Mutations in a minibinder against Vibrio trigger factor

The target was the cell division trigger factor from Vibrio, possibly a single domain of it.

Target sequence: MSSYITSFTRDMVDNFSFSDHILKEFDSRDYEFIRSDILNVDLDLVVGTDHPDYEGKTWGELIPIEGDKYHTLKRGERALKQLQENPDYYLEDKNNSDWKFHLVNGEFYICSTNHRVVTAKAFFEANHLPPIIKNAQVSFYRRKIDSDSIANSLRDEQDTNSSITSYLKTTEFKVILALCVLAYFFF

Starting binder sequence: SSSASSARSRALAAIFLRFLEAMDEGIFRRAREEAGGDEELIQFINALERSRNKLVRALRRGASLDELEDDIDRFLNLAEYVKRALEERRRRAQ

In silico complex, binder last:
Amino acid sequence: MSSYITSFTRDMVDNFSFSDHILKEFDSRDYEFIRSDILNVDLDLVVGTDHPDYEGKTWGELIPIEGDKYHTLKRGERALKQLQENPDYYLEDKNNSDWKFHLVNGEFYICSTNHRVVTAKAFFEANHLPPIIKNAQVSFYRRKIDSDSIANSLRDEQDTNSSITSYLKTTEFKVILALCVLAYFFF
Amino acid sequence: SSSASSARSRALAAIFLRFLEAMDEGIFRRAREEAGGDEELIQFINALERSRNKLVRALRRGASLDELEDDIDRFLNLAEYVKRALEERRRRAQ
Repeated sequence: MSSYITSFTRDMVDNFSFSDHILKEFDSRDYEFIRSDILNVDLDLVVGTDHPDYEGKTWGELIPIEGDKYHTLKRGERALKQLQENPDYYLEDKNNSDWKFHLVNGEFYICSTNHRVVTAKAFFEANHLPPIIKNAQVSFYRRKIDSDSIANSLRDEQDTNSSITSYLKTTEFKVILALCVLAYFFF
Repeated sequence: SSSASSARSRALAAIFLRFLEAMDEGIFRRAREEAGGDEELIQFINALERSRNKLVRALRRGASLDELEDDIDRFLNLAEYVKRALEERRRRAQ
């Protein structure tokens, strides 16, 4: 068995390049679920969480430090113990039920098991491993349309003050966004 | 007007199909080569290719953009992810 670093000091964590990055809010009220798939997730592209206690915190604030009596991450001590007992857990392509992410606008947000994801990112960084979670459950979302805005536009169809862009359907707008992204792949 | 809105949606669908068709096997081959054996990124590139193919088939059969909303959203999410992952890989190589 390879020997892995399975505990973290404050000095180690402070030196991680991502430690100052803030976990953004994923507010489920803004989004509509589409479908789920099983996909691998690059933790360098995880930008947030849906957990109200952890949004607005940095990765560095959440990473459990060995020897601390209190952790911002509620299950931090449990996460360290599990990592120390079985580090191979994070390297295996099993247990996709343990890893859940939201995907919207090409960015991942932690859905559940925040303590495992935060611990995993620190573990991968400390050991210079690719920060990949295999076979995660990835839930695809779309931004909800403001139904009041749509209803008002329909009632105001005869209003000469409306711009044609204010009547653009959500699907039409999404196609325009897709065309912009497609440009990347041609150059 | 419903007629004008329908004409606009059909025009956008036709433009979208033309660009998806231009996103051919060569584009995906180059993306997989750039991924450089990163099997996880290649998995997402393959998913993006399948999503593109499904959209091309549906648009060729005359499906409306509204019928394809879920597939368009999935395509966008996959395309944004692959774009960001390839950009990050390029930055690491500098």

All structures and all changes in binding described here came from computation, not from measurement.

(1) The first candidate changed binder Glu80 to Phe in helix 4, where the glutamate lay against target Asn105, Gly106 and Val181. Predicted binding was weaker, and the starting design was retained. The variant could not be placed reliably on the target, so a poor fit of the bulky ring at this partly polar site remained only a possibility.

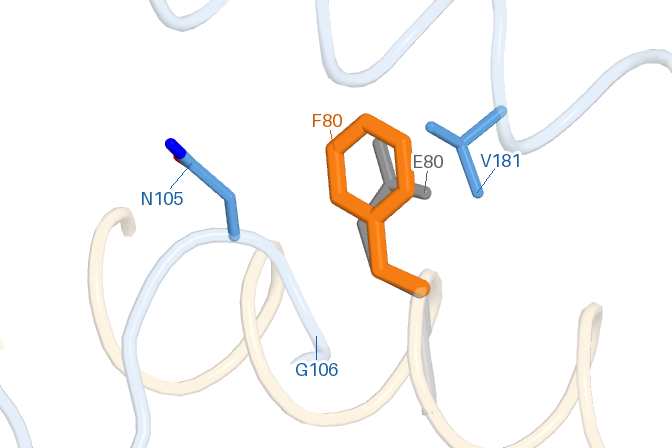
Glu80 to Phe, overlaid on the earlier design's pose, with the old side chain in gray, the new one in orange and target Asn105, Gly106 and Val181 in blue. Each close-up shows one of several predicted models, with close polar atoms joined by dashes; the discussion ignores those that don't recur across predictions.

(2) The next candidate combined Glu40 to Ala in helix 3 with Arg74 to Phe, Asn77 to Leu and Glu87 to Gln in helix 4. Glu40 had touched target Asn40 and Ile132, and Glu87 target Tyr184. Arg74 had formed a salt bridge with target Asp37 while sitting near the like-charged Arg35. Asn77 had met target Leu103 and Phe140 and hydrogen-bonded to the target backbone. The set was predicted to be helpful and was carried forward. Phe74 lay across target Arg35, Asp37 and Phe140, and binder Leu77 and Phe44 also rested on Phe140. Relief of charge repulsion and better hydrophobic cover of that ring were plausible reasons, although no mutation was tested alone.

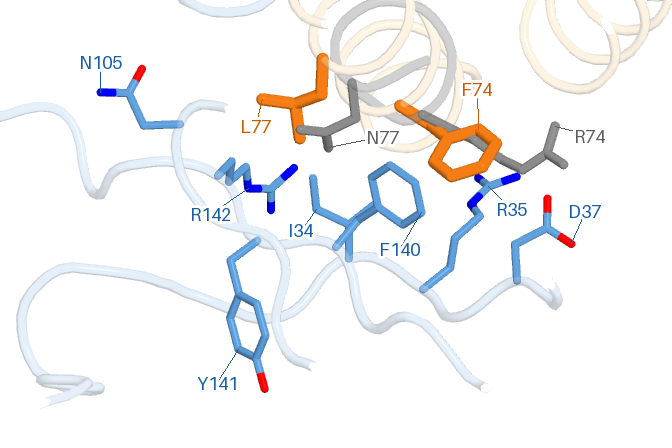
Asn77 to Leu and Arg74 to Phe, with target residues including Arg35, Asp37 and Phe140.

(3) Binder Ala22, which touched target Phe186 from helix 1, was mutated to Arg. This candidate was predicted to bind more tightly and became the best design so far. Arg22 stayed against Phe186, binder Phe19 gained target Leu182 and Phe186, and binder Leu20 reached Leu182, while binder Ile27 left Phe186. The arginine formed no salt bridge with the target, so the benefit probably came from closer packing along helix 1.

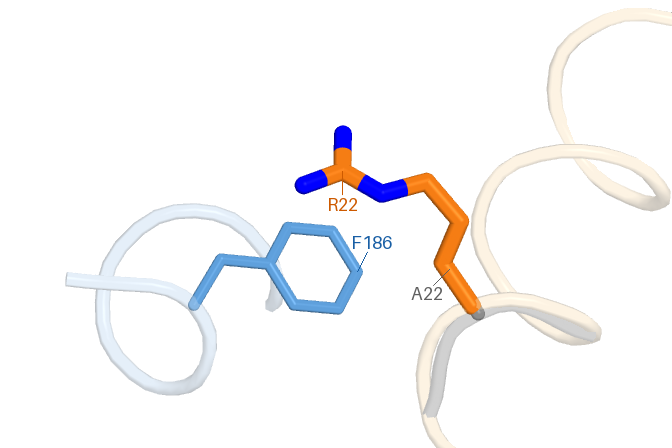
Ala22 to Arg beside target Phe186.

(4) Helix 4 received Asp73 to Glu, Phe74 to Arg, Leu76 to Tyr and Leu77 to Phe. On the target, Asp73 had paired with Arg142 and Lys174, Phe74 had touched Arg35 and Phe140, Leu76 had met Leu177 and Ala178, and Leu77 had rested on Phe140. Predicted binding was much weaker, and the set was dropped. Glu73 preserved the salt bridges, but Arg74 lost Phe140 and returned a positive charge to the vicinity of target Arg35. That repulsion may have contributed, as may crowding by the new rings.

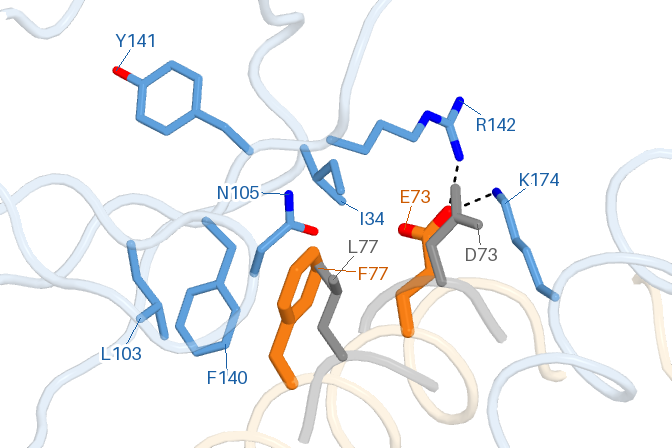
Asp73 to Glu and Leu77 to Phe, with target residues including Ile34, Phe140, Arg142 and Lys174.

(5) Phe19 to Val altered a helix 1 residue that lay on target Leu179, Leu182 and Phe186. The mutation was predicted to be harmful and was not kept. Valine reached the same residues, but binder Ile15 lost Leu179, and binder Phe16 and Leu20 lost Leu182. In this setting, the larger ring seemed to support the packing of its neighbours.

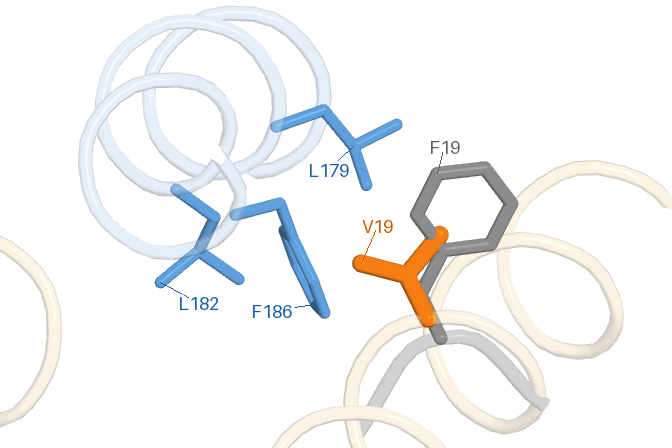
Phe19 to Val with target Leu179, Leu182 and Phe186.

(6) Binder Glu69 in helix 4 touched target Thr171 and formed a salt bridge with target Lys174. With Glu69 changed to Gln, the candidate was predicted to bind more weakly, so glutamate stayed. Gln69 hydrogen-bonded to Thr171, but the salt bridge disappeared, as did the bond from binder Asp66 to Thr171 and the contact of binder Ala79 with target Val181. These losses together may have mattered more than the charge alone.

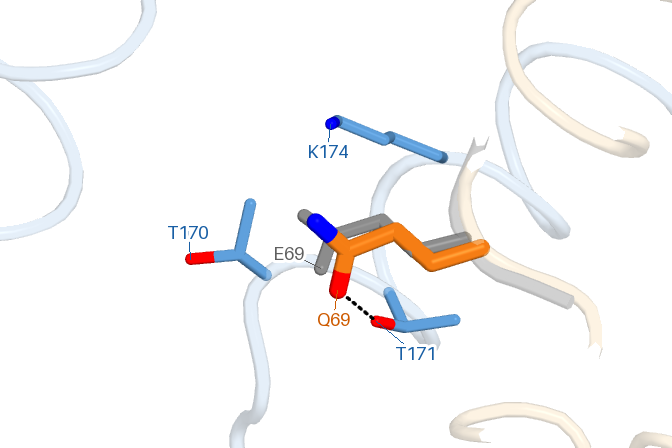
Glu69 to Gln with target Thr170, Thr171 and Lys174.

(7) This candidate carried Ile15 to Trp in helix 1 and Phe74 to Gln, Glu80 to Tyr and Gln87 to Phe in helix 4. Their target partners had been Leu179 for Ile15, Arg35 and Phe140 for Phe74, Val181 for Glu80, and Tyr184 for Gln87. The combination was predicted to be very harmful and was discarded. No dependable arrangement of the complex emerged, so contacts could not explain the loss.

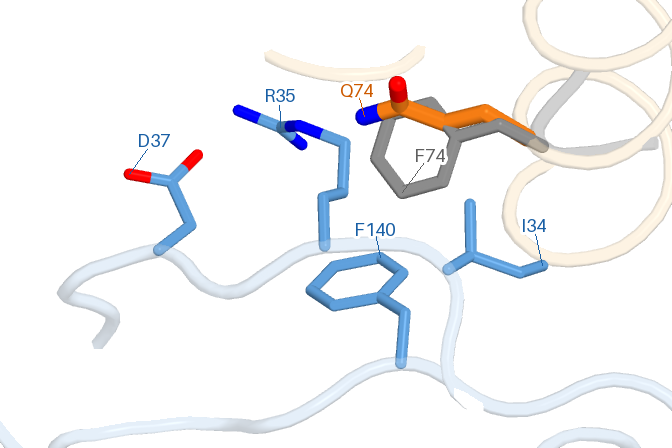
Phe74 to Gln with target Ile34, Arg35, Asp37 and Phe140.

(8) Arg8 to Lys in helix 1 was joined by Phe75 to Ala, Leu77 to Met and Arg84 to Leu in helix 4. On the target, Arg8 had engaged Tyr167, Leu168 and Glu172, Phe75 had covered Ala178 and Leu182, Leu77 had touched Phe140, and Arg84 had bonded to the Asn105 backbone. Predicted binding was far weaker, and none of the mutations was retained. Lys8 kept the salt bridge to Glu172 and Met77 kept Phe140, but Ala75 made no lasting contact and Leu84 only grazed the target. Binder Phe16 and Leu20 also left Leu182, making poorer cover of that target leucine a likely contributor.

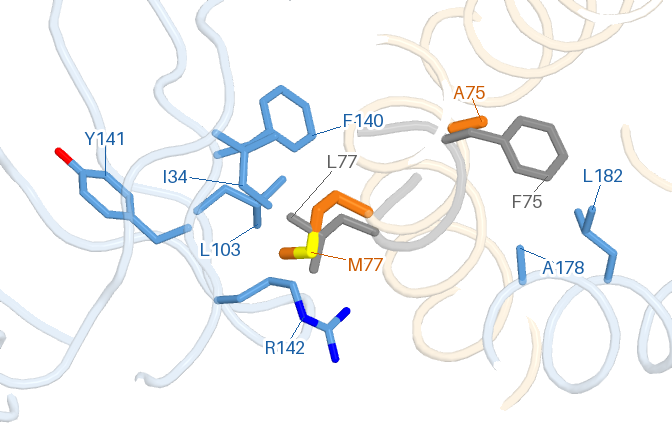
Leu77 to Met and Phe75 to Ala, with target residues including Phe140, Ala178 and Leu182.

(9) Gln43 to Ser shortened a helix 3 side chain that lay against target Leu39 and Asn40 and hydrogen-bonded to the Asn40 backbone. The candidate was predicted to bind much more tightly and became the best design so far. Ser43 preserved those interactions, and binder Ala40 now reached target Val41 and Asp42. The smaller residue probably let helix 3 settle closer to this target loop. The gain came even though binder Asp38 approached the like-charged Asp42, binder Glu69 lost its salt bridge to target Lys174, and binder Asp66 lost its bond to target Thr171.

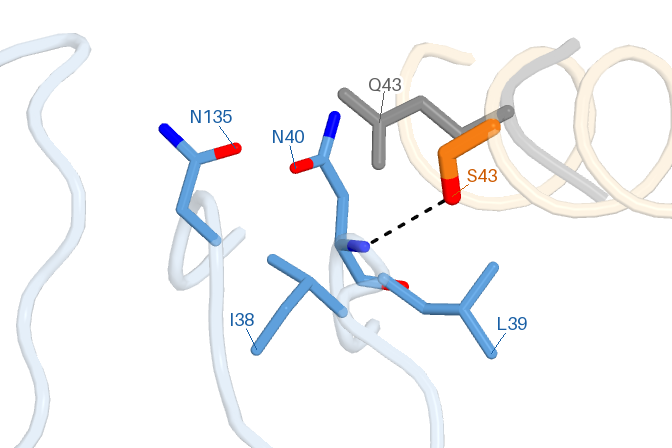
Gln43 to Ser with target Ile38, Leu39, Asn40 and Asn135.

(10) In helix 4, binder Val82 rested on target Phe185 and was mutated to Tyr. Predicted binding became much weaker, and valine was retained. Tyr82 met target Phe186 instead, while binder Phe19 lost Phe186 and binder Ile27 lost Phe185. The tyrosine was probably too large for the space and disturbed the packing around these target rings.

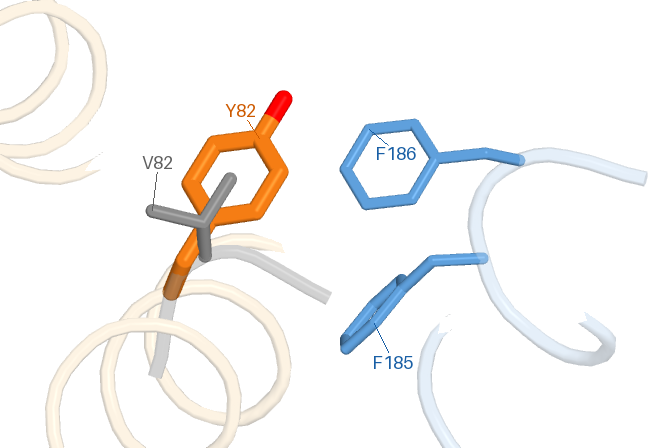
Val82 to Tyr with target Phe185 and Phe186.

(11) Arg92 to Ala affected a residue near the end of helix 4 that had no persistent target contact in the best design so far. It was predicted to be harmless but brought no gain and was not adopted. Alanine likewise made no lasting contact, suggesting that this position contributed little.

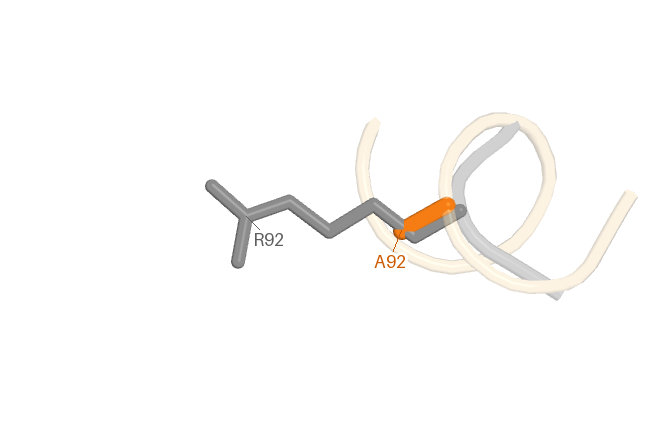
Arg92 to Ala, with no target residue near enough to be drawn.

(12) Ser9 to Lys and Arg22 to Phe in helix 1 accompanied Phe74 to Trp and Tyr81 to Leu in helix 4. Ser9 had hydrogen-bonded to target Glu172, and Arg22 had touched target Phe186. Phe74 had covered target Arg35, Asp37 and Phe140, and Tyr81 target Leu103, Gly106 and Phe108. The candidate was predicted to bind more weakly and was set aside. Phe22 and Trp74 kept the same partners, whereas Lys9 only brushed Glu172 and Leu81 exchanged the tyrosine's partners for Phe140. Positions 9 and 81 were thus the likelier sources of the loss, though neither was isolated.

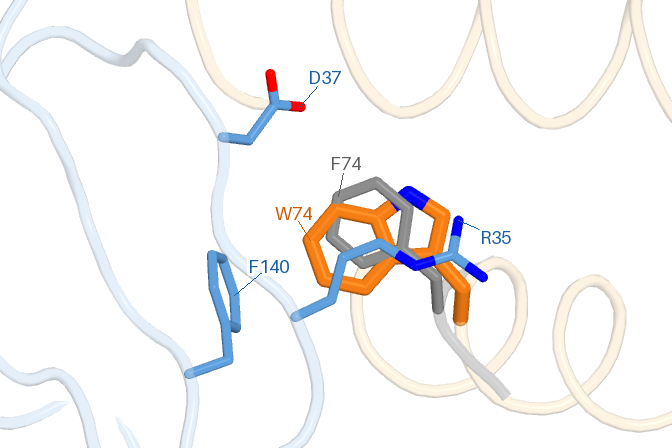
Phe74 to Trp with target Arg35, Asp37 and Phe140.

(13) Another candidate combined Arg22 to Gly, Phe44 to Asn, Asp73 to Glu and Phe74 to Tyr. Arg22 had touched target Phe186, and Phe44 had reached from helix 3 to target Leu39, Leu103, Phe108 and Phe140. Asp73 had paired with target Arg142 and Lys174, and Phe74 had covered target Arg35, Asp37 and Phe140. The set was predicted to be strongly harmful and was dropped. Glu73 held its salt bridges and Tyr74 added a hydrogen bond to Asp37. However, Gly22 scarcely reached Phe186, and Asn44 gave up the hydrophobic cluster for a bond to the target Asn40 backbone. Lost packing, perhaps with glycine's tendency to destabilize helices, offered a reasonable explanation.

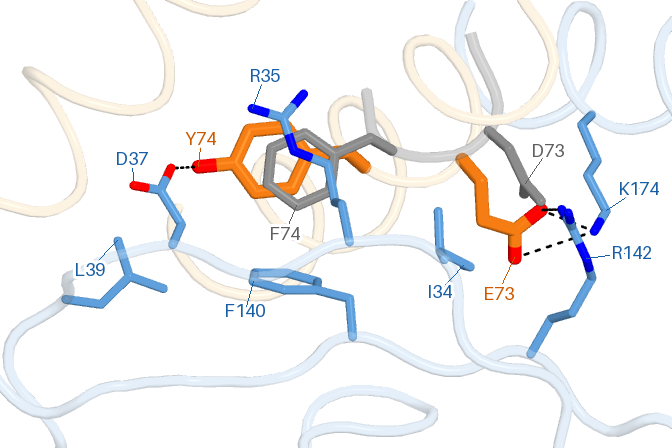
Asp73 to Glu and Phe74 to Tyr, with target residues including Arg35, Asp37, Phe140, Arg142 and Lys174.

(14) Binder Glu69, which by now touched only target Thr171, was mutated to Ile. Predicted binding was about the same, and the best design so far stood. Ile69 also rested on Thr171, and binder Asp66 regained its hydrogen bond to that residue. With no salt bridge left to lose, removing the charge apparently cost little.

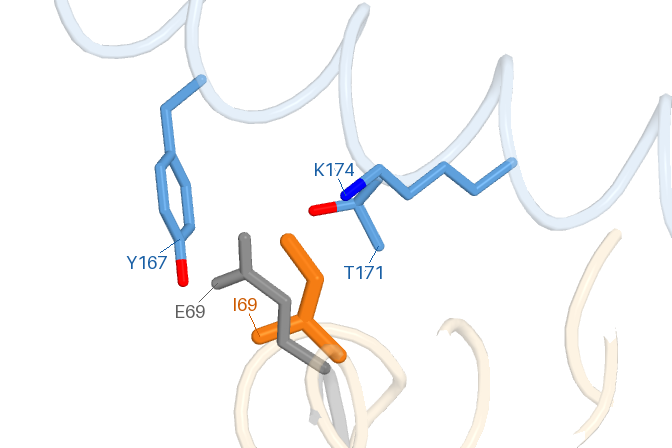
Glu69 to Ile with target Tyr167, Thr171 and Lys174.

(15) Phe19 to Thr in helix 1 and Ile27 to Leu in helix 2 were made with Phe74 to Tyr and Lys83 to Ala in helix 4. On the target, Phe19 had touched Leu179, Leu182 and Phe186; Ile27 had met Phe185; Phe74 had covered Arg35, Asp37 and Phe140; and Lys83 had lain along Val181, Tyr184 and Phe185. Together the mutations were predicted to be harmless, without an advantage, and were not kept. Thr19 lost Phe186, but Leu27 and Ala83 reached it, binder Arg22, Met23 and Leu27 gained target Phe187, and Tyr74 hydrogen-bonded to Asp37. The new contacts may have offset those lost.

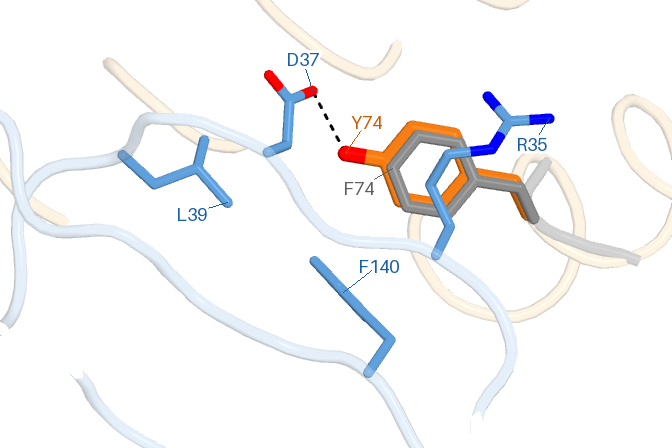
Phe74 to Tyr with target Arg35, Asp37, Leu39 and Phe140.

(16) Glu69 to Asp shortened the binder side chain resting on target Thr171 while preserving its charge. Predicted binding was essentially unchanged, and glutamate was retained. Asp69 hydrogen-bonded to Thr171 and restored the salt bridge with target Lys174, which suggested that this bridge alone was not decisive.

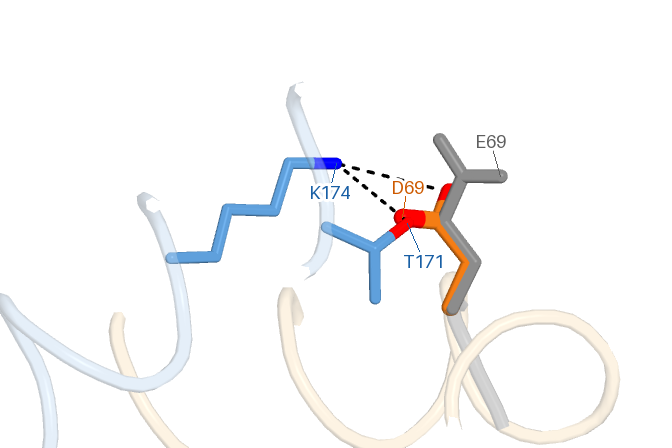
Glu69 to Asp with target Thr171 and Lys174.

The best design overall was candidate 9, carrying Ala22 to Arg, Glu40 to Ala, Gln43 to Ser, Arg74 to Phe, Asn77 to Leu and Glu87 to Gln. It was predicted to bind much more tightly than the starting design, and its interface was modelled with confidence.

Final binder sequence: SSSASSARSRALAAIFLRFLERMDEGIFRRAREEAGGDEALISFINALERSRNKLVRALRRGASLDELEDDIDFFLLLAEYVKRALQERRRRAQ

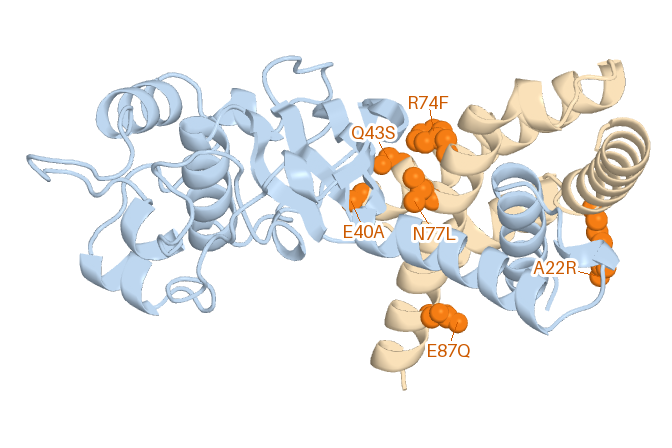
The final complex, with the target in pale blue, the binder in pale orange and side chains that differ from the start as orange spheres.

The predictions favored a binder that covered two hydrophobic regions of the target. Along the target helix from Val175 to Phe186, binder Phe16, Phe19 and Phe75 supplied aromatic packing, with the long Arg preferred to Ala at position 22 and the compact Val to Tyr at 82. Around target Leu39, Leu103, Phe108 and Phe140, the favored design placed Phe44, Phe74, Leu77 and Tyr81, although the evidence for these came only from combined mutations. The clearest single gain came from a small polar residue at binder position 43, beside the target Asn40 loop. Polar contacts bordered these regions, from binder Arg8 and Ser9 to target Glu172 and from binder Asp73 to target Arg142 and Lys174.

The predictions disfavored Phe at binder position 80, Tyr at 82, Val at 19 and, in an earlier design, Gln at 69. Less directly, they argued against a positive charge at 74 near target Arg35 and against removing the rings at 44 or 75. In the final design, Ile or Asp at 69 and Ala at 92 were tolerated but offered no predicted gain.